Designing a minibinder against SpoVG

The target is SpoVG, a putative septation protein from bacteria. Its binding site spans several strands, neighbouring loops and part of a helix, mixing hydrophobic side chains with polar and charged ones.

Target sequence: MKITEVKIYPVEDGGRLKAYATMVFDDTFIIRDLKVIEGDKGFFISMPSRKRKDGSFRDIVHPLNSDTRSDIEKTIIEEYNRSAEGK

Starting binder, 90 residues: LRLTVEMSKTDEGVTMRFTLTFDGKTVALYNFLPARGKIPRRDLEEHFNYNLNKFLRLLKEAGLGGFAKLVTEKAKREFENFKKTVEFAQ

Predicted structure:
Amino acid sequence: MKITEVKIYPVEDGGRLKAYATMVFDDTFIIRDLKVIEGDKGFFISMPSRKRKDGSFRDIVHPLNSDTRSDIEKTIIEEYNRSAEGK
Amino acid sequence: LRLTVEMSKTDEGVTMRFTLTFDGKTVALYNFLPARGKIPRRDLEEHFNYNLNKFLRLLKEAGLGGFAKLVTEKAKREFENFKKTVEFAQ
Repeated sequence: MKITEVKIYPVEDGGRLKAYATMVFDDTFIIRDLKVIEGDKGFFISMPSRKRKDGSFRDIVHPLNSDTRSDIEKTIIEEYNRSAEGK
Repeated sequence: LRLTVEMSKTDEGVTMRFTLTFDGKTVALYNFLPARGKIPRRDLEEHFNYNLNKFLRLLKEAGLGGFAKLVTEKAKREFENFKKTVEFAQ
């Protein structure tokens, strides 16, 4: 399973929320509503989540291991930086 | 103010639950990481770091960002204790 596309949708005046992102796997499966959040120590990529009826949030999409999370984060952050540089 | 950080490991995976209640307002995060048997140390540590950061963001969105330091300190202490109970794959 390979990331074949990332799109960045910048947010103006969103404070530390810098962008929304979409990610496509193998040109066949898309994940939406990832968030690029600027923290004190670099970017945090927030996975899509849903608020449950009991009021708790739960991620509805997430990596199952560190290698996959790192690949996703690296790919999205690189595309965000490229998008920011090219305007 | 009520703050709980609960973590457990079974042969099916790891559950992490963060809950903060202040002045009638509750913010909570619950995530499960599937892991059969032993879990690699790096996977557990990244799962924790991700969930802590996510919870801190949720707190800020709810106007409760002022508790970030308290939450971080409690969560890290609980995670160090939790790691002592976990048998790691590597």

The binder meets this site with its third strand, which pairs with a target strand, and with its first helix. All structures here are computed, and every verdict on binding is a prediction drawn from them, not a measurement. Each step mutates the baseline, meaning the best design so far.

Step 1. Is R42→Q with Y50→G, both in the binder's first helix, harmful or helpful to the complex?

Result: Very harmful, by prediction, and the model cannot place the binder reliably. In the baseline, R42 forms a salt bridge with target D67. Y50 rests against target F44, M47, D59 and R69, and hydrogen bonds to D59 and the M47 backbone. Glycine removes that side chain and may loosen the helix, though either mutation could contribute.

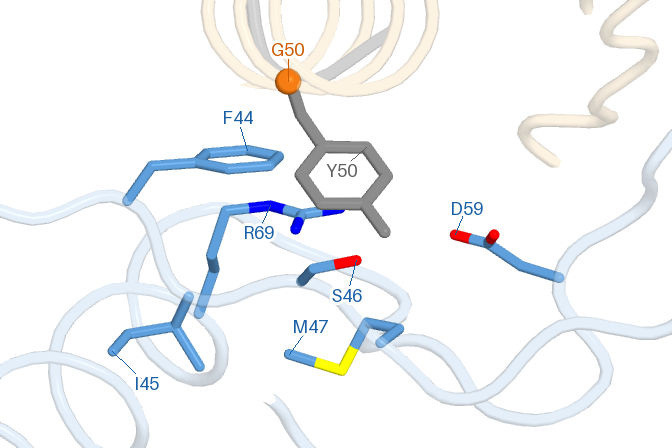
Y50→G overlaid on the baseline pose near target F44, M47, D59 and R69, with the old side chain gray, the new one orange and target residues blue. In every panel, a dashed line is a polar contact in that particular model; the text counts only contacts that most of the models share.

Step 2. Does N53→Y with K54→E sacrifice binding strength?

Result: Yes, much predicted strength is sacrificed, and no dependable pose emerges. Baseline N53 touches target F44, while K54 pairs with target D59 and hydrogen bonds to S46, S49 and the M47 backbone. Glutamate would bring a negative charge toward D59 and cannot donate those bonds. The bulky tyrosine may add trouble.

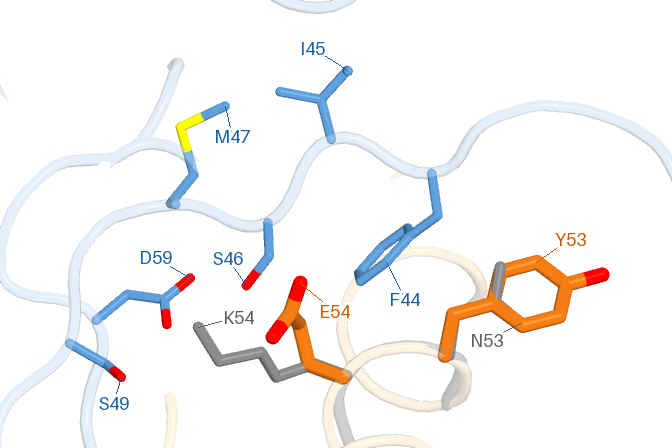
N53→Y and K54→E overlaid on the baseline pose near target F44, S46, S49 and D59.

Step 3. Is a colleague right that D43→H with Y50→K binds more poorly than the baseline?

Result: Yes, it is predicted to bind far more poorly, and its placement is uncertain. Binder D43 normally sits against target N65 and hydrogen bonds to the side chain and backbone of S66. Histidine may fit badly there, and flexible lysine probably cannot replace the Y50 ring.

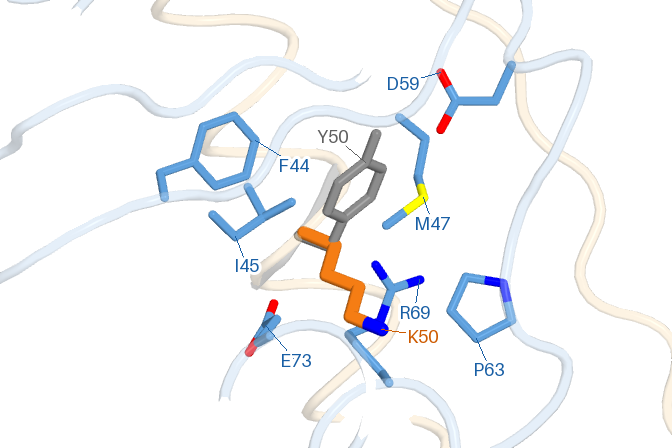
Y50→K overlaid on the baseline pose near target F44, M47, D59 and R69.

Step 4. If P34→M and L58→F were the only differences from the baseline, would binding remain the same?

Result: No, it is expected to fall sharply. In the baseline, P34 on the strand contacts target L64, and L58 on the helix contacts target F57. Both replacements are hydrophobic but larger, so crowding is plausible, although there is no trustworthy pose to check.

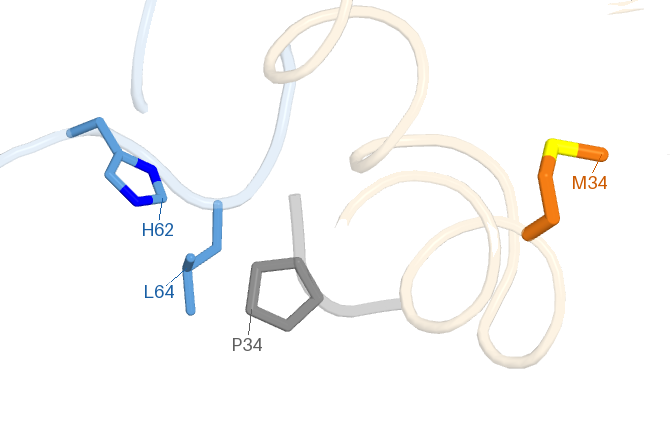
P34→M overlaid on the baseline pose beside target H62 and L64.

Step 5. Is D43→N harmful or helpful?

Result: Neither; the prediction is roughly neutral, so D43 stays. Asparagine keeps the contact with target N65 and the hydrogen bonds to S66. This suggests that shape and hydrogen bonding matter more here than charge.

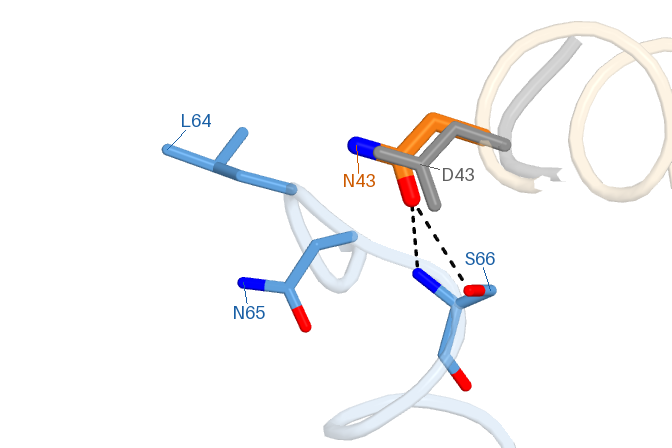
D43→N beside target L64, N65 and S66.

Step 6. Does D43→Q with Y50→Q sacrifice binding strength?

Result: No, computed strength is about preserved, and the baseline stays. However, the binder adopts a different pose in which neither glutamine holds a consistent target contact. The contacts do not explain the tie, so it is no evidence that glutamine can do either original job.

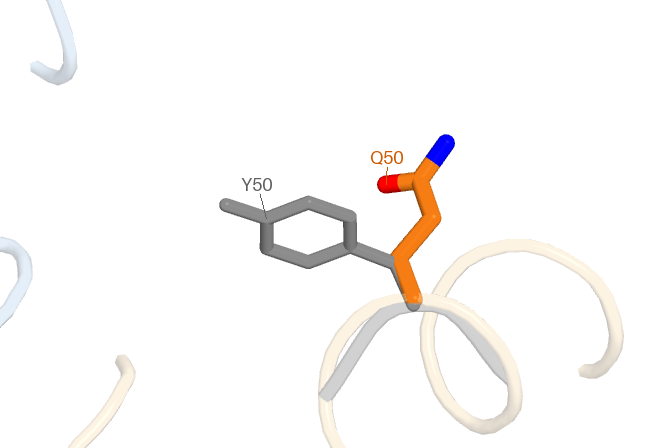
Y50→Q with the old binder laid onto the variant's pose, and no target residue near enough to draw.

Step 7. Is it true, as a colleague suspects, that Y50→Q with R57→L weakens binding?

Result: Yes, modelled binding is weaker, with no reliable pose. Leucine could in principle suit target I37, which binder R57 touches. Losing the Y50 ring and hydroxyl is a plausible cost, but the mutations are not separated.

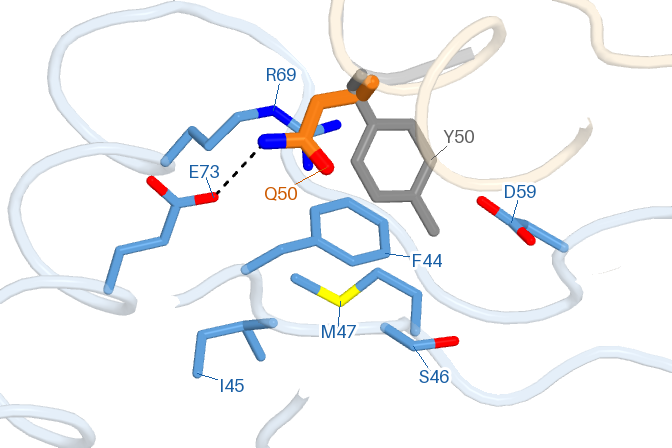
Y50→Q near target F44, M47, D59 and R69.

Step 8. With only R42→I and R57→K changed, would binding remain the same?

Result: No, predicted binding drops steeply, and the pose is unresolved. Isoleucine cannot form the salt bridge to target D67, and lysine may offer target I37 less surface than arginine does. Either could matter.

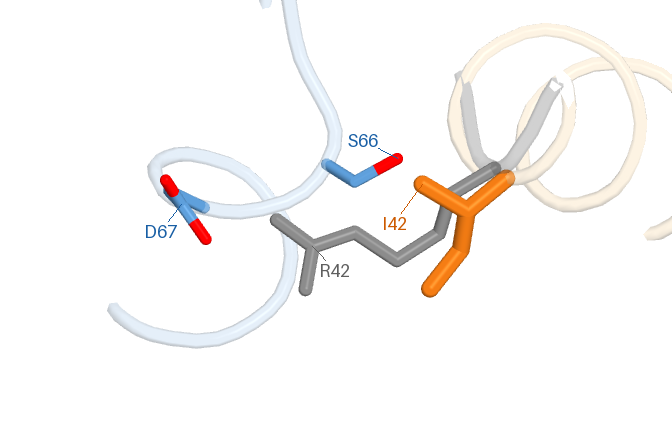
R42→I overlaid on the baseline pose beside target S66 and D67.

Step 9. Does N53→S harm or help the complex?

Result: Neither; predicted binding is about the same, and N53 is retained. Serine still touches target F44, so this contact apparently does not require the amide.

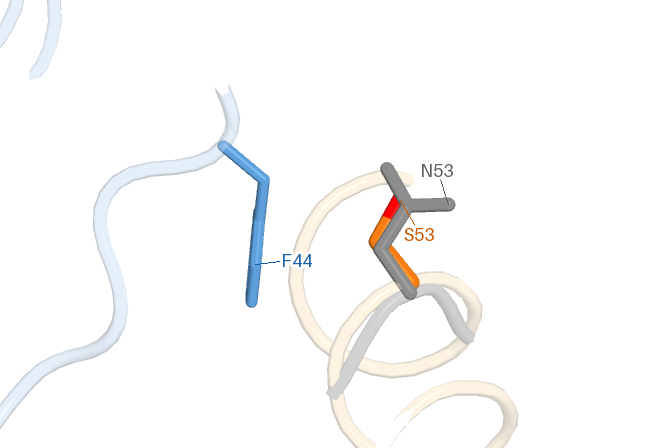
N53→S beside target F44.

Step 10. Does K54→L sacrifice binding strength?

Result: Yes, the predicted loss is large, and the binder finds no convincing placement. This single mutation isolates K54. Leucine suits a helix, but it can neither pair with target D59 nor hydrogen bond to S46, S49 and the M47 backbone, which probably explains the loss.

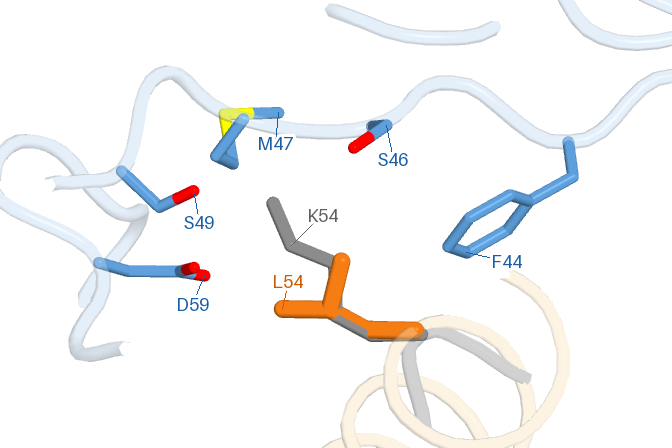
K54→L overlaid on the baseline pose near target S46, M47, S49 and D59.

Step 11. A colleague expects K54→H to bind more poorly than the baseline. Do you agree?

Result: The prediction agrees, by a wide margin, and the pose is again uncertain. Histidine is polar but shorter and mostly uncharged. Together with glutamate and leucine, it suggests that this position needs both lysine's reach and its positive charge.

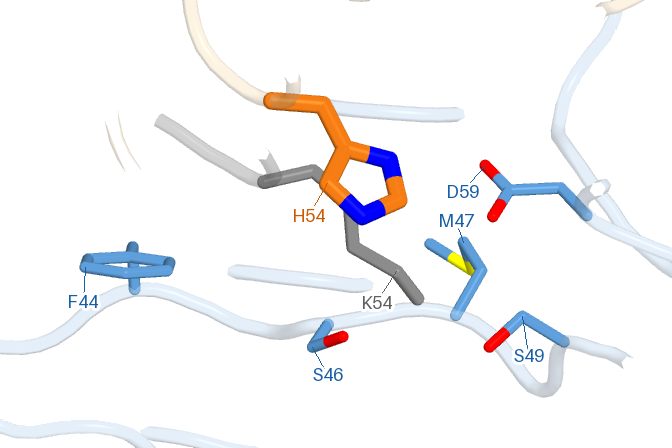
K54→H near target S46, M47, S49 and D59.

Step 12. If R57→F were the only difference, would binding remain the same?

Result: No, predicted binding increases greatly, and this becomes the baseline. Arginine contacts target I37, whereas phenylalanine reaches both I37 and L17. An uncharged ring likely covers this hydrophobic patch better.

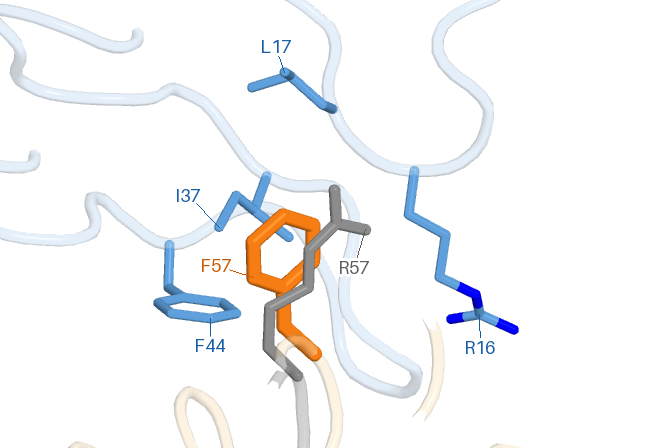
R57→F near target R16, L17, I37 and F44.

Step 13. Is R42→K with K60→D harmful or helpful?

Result: Helpful in the model, and both mutations carry forward. K42 keeps the salt bridge to target D67 while giving up contact with S66. Binder K60 places a positive charge beside target R16, and aspartate keeps that contact without the repulsion. The charge reversal is the likelier source of the gain, though it is not tested alone.

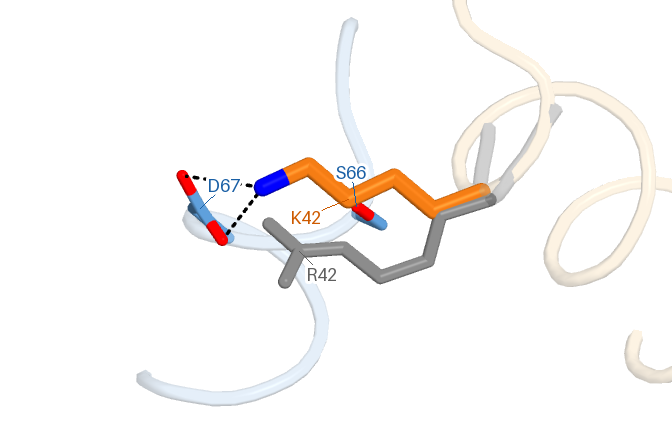
R42→K beside target S66 and D67.

Step 14. Does L29→H with D43→A sacrifice binding strength?

Result: Yes, computed strength falls heavily. On the strand, H29 trades leucine's packing against target F57 for a hydrogen bond to its backbone. A43 only grazes target S66, losing aspartate's hydrogen bonds, and the bridge from binder K42 to target D67 disappears. New hydrogen bonds elsewhere, including binder N31 to target D59, evidently do not compensate.

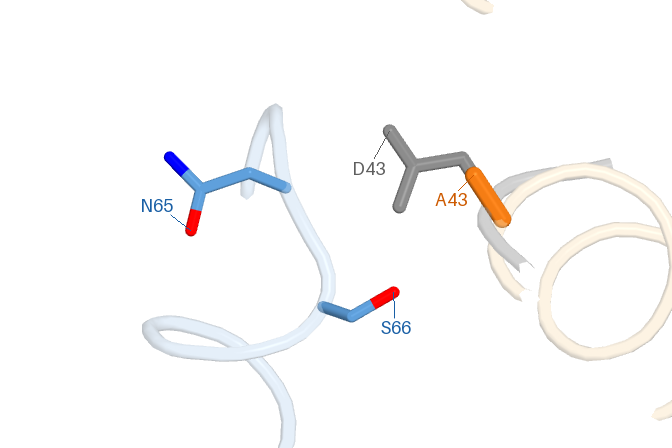
D43→A beside target N65 and S66.

Step 15. Is a colleague right to expect poorer binding from P34→I with F57→H?

Result: Yes, predicted binding is far poorer. I34 fails to hold proline's contact with target L64, and H57 keeps target I37 but loses R16 and L17. Binder Y30 and N31 also lose contacts with target R58 and D59, respectively, hinting that the strand pairing is disturbed.

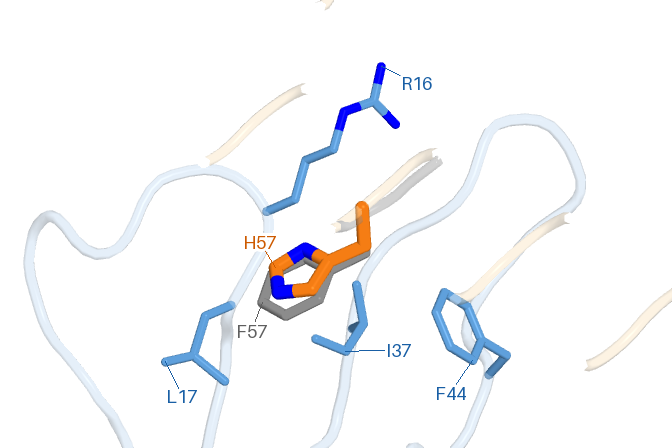
Binder F57→H near target R16, L17, I37 and F44.

Step 16. If only Y30→E and E46→A differed from the baseline, would binding remain the same?

Result: No, it is predicted to increase, and both mutations join the baseline. E30 keeps the backbone hydrogen bond to target F57 and exchanges packing against R58 for a salt bridge with R52. A46 still touches target S66, shedding a salt bridge with R69 but also a like-charge approach to E73. Better charge matching may explain the gain, even though binder R17 now lies near the similarly positive target R52.

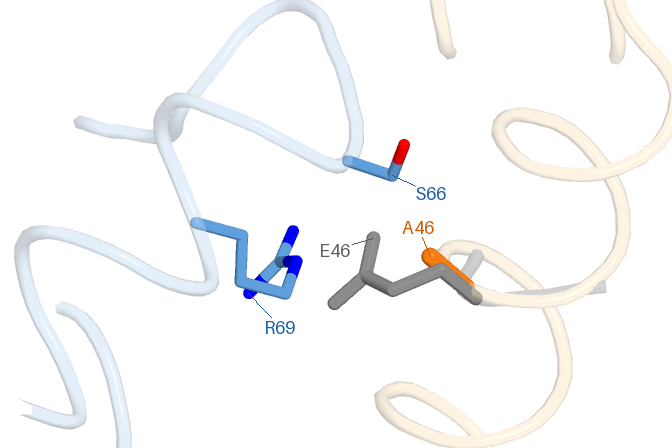
E46→A beside target S66 and R69.

Step 17. Is F57→S in the binder harmful or helpful?

Result: Harmful, according to the prediction. The ring covers target R16, L17 and I37, whereas serine merely brushes I37 and F44. Binder D60 also stops packing against target R16. This supports the value of a large hydrophobic side chain here.

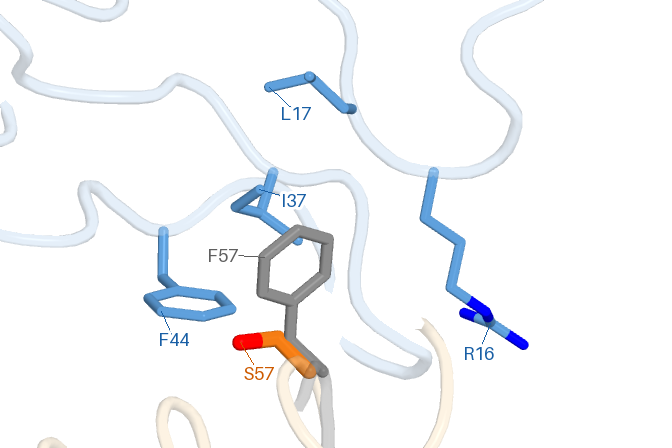
Binder F57→S near target R16, L17, I37 and F44.

Step 18. Does D43→T with Y50→I sacrifice binding strength?

Result: Yes, a large loss is predicted. T43 only skims target L64, N65 and S66, without aspartate's hydrogen bonds. I50 retains target F44 and R69 but loses the packing and hydrogen bonds at M47 and D59. Both replacements also branch near the backbone, which may strain the helix.

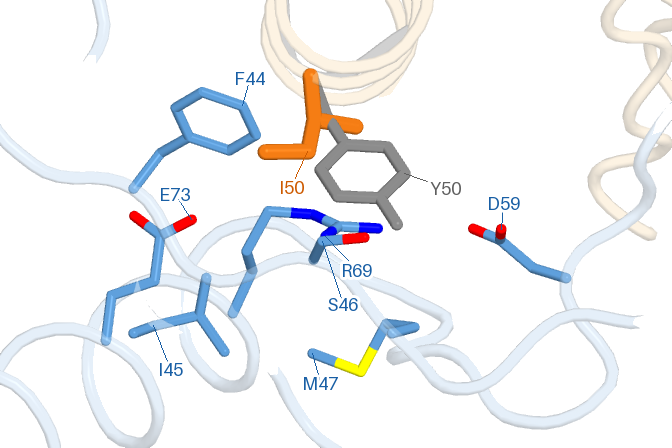
Y50→I near target F44, M47, D59 and R69.

The best design overall comes from step 16 and is predicted to bind far better than the start. It carries Y30→E, R42→K, E46→A, R57→F and K60→D.

Final sequence: LRLTVEMSKTDEGVTMRFTLTFDGKTVALENFLPARGKIPRKDLEAHFNYNLNKFLFLLDEAGLGGFAKLVTEKAKREFENFKKTVEFAQ

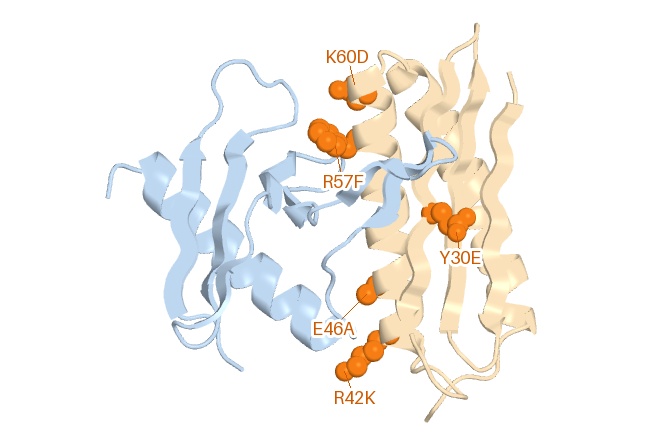
The final complex, with the target pale blue, the binder pale orange and side chains that differ from the start as orange spheres.

What does SpoVG want from a binder? On the helix, the predictions most clearly favor lysine at 54, reaching target D59 and its polar neighbours, and phenylalanine at 57, covering target L17 and I37. They also favor tyrosine at 50, which combines packing with hydrogen bonds, though that evidence comes from paired mutations. Position 43 suits a short hydrogen-bonding residue, aspartate or asparagine, against target S66, while 53 tolerates serine.

Along the strand, the predictions favor keeping the backbone pairing with target F57. They also favor binder L29 and the helix's L58 against that ring, and P34 against target L64. Around the edges they lean toward complementary charges, with binder E30, K42 and D60 forming salt bridges to target R52, D67 and R16 in the final model. These strand and edge preferences also rest on paired mutations. The changes to avoid are replacing binder K54, shrinking binder F57, stripping the hydrogen bonds from positions 43 and 50, and probably placing a positive charge beside target R16.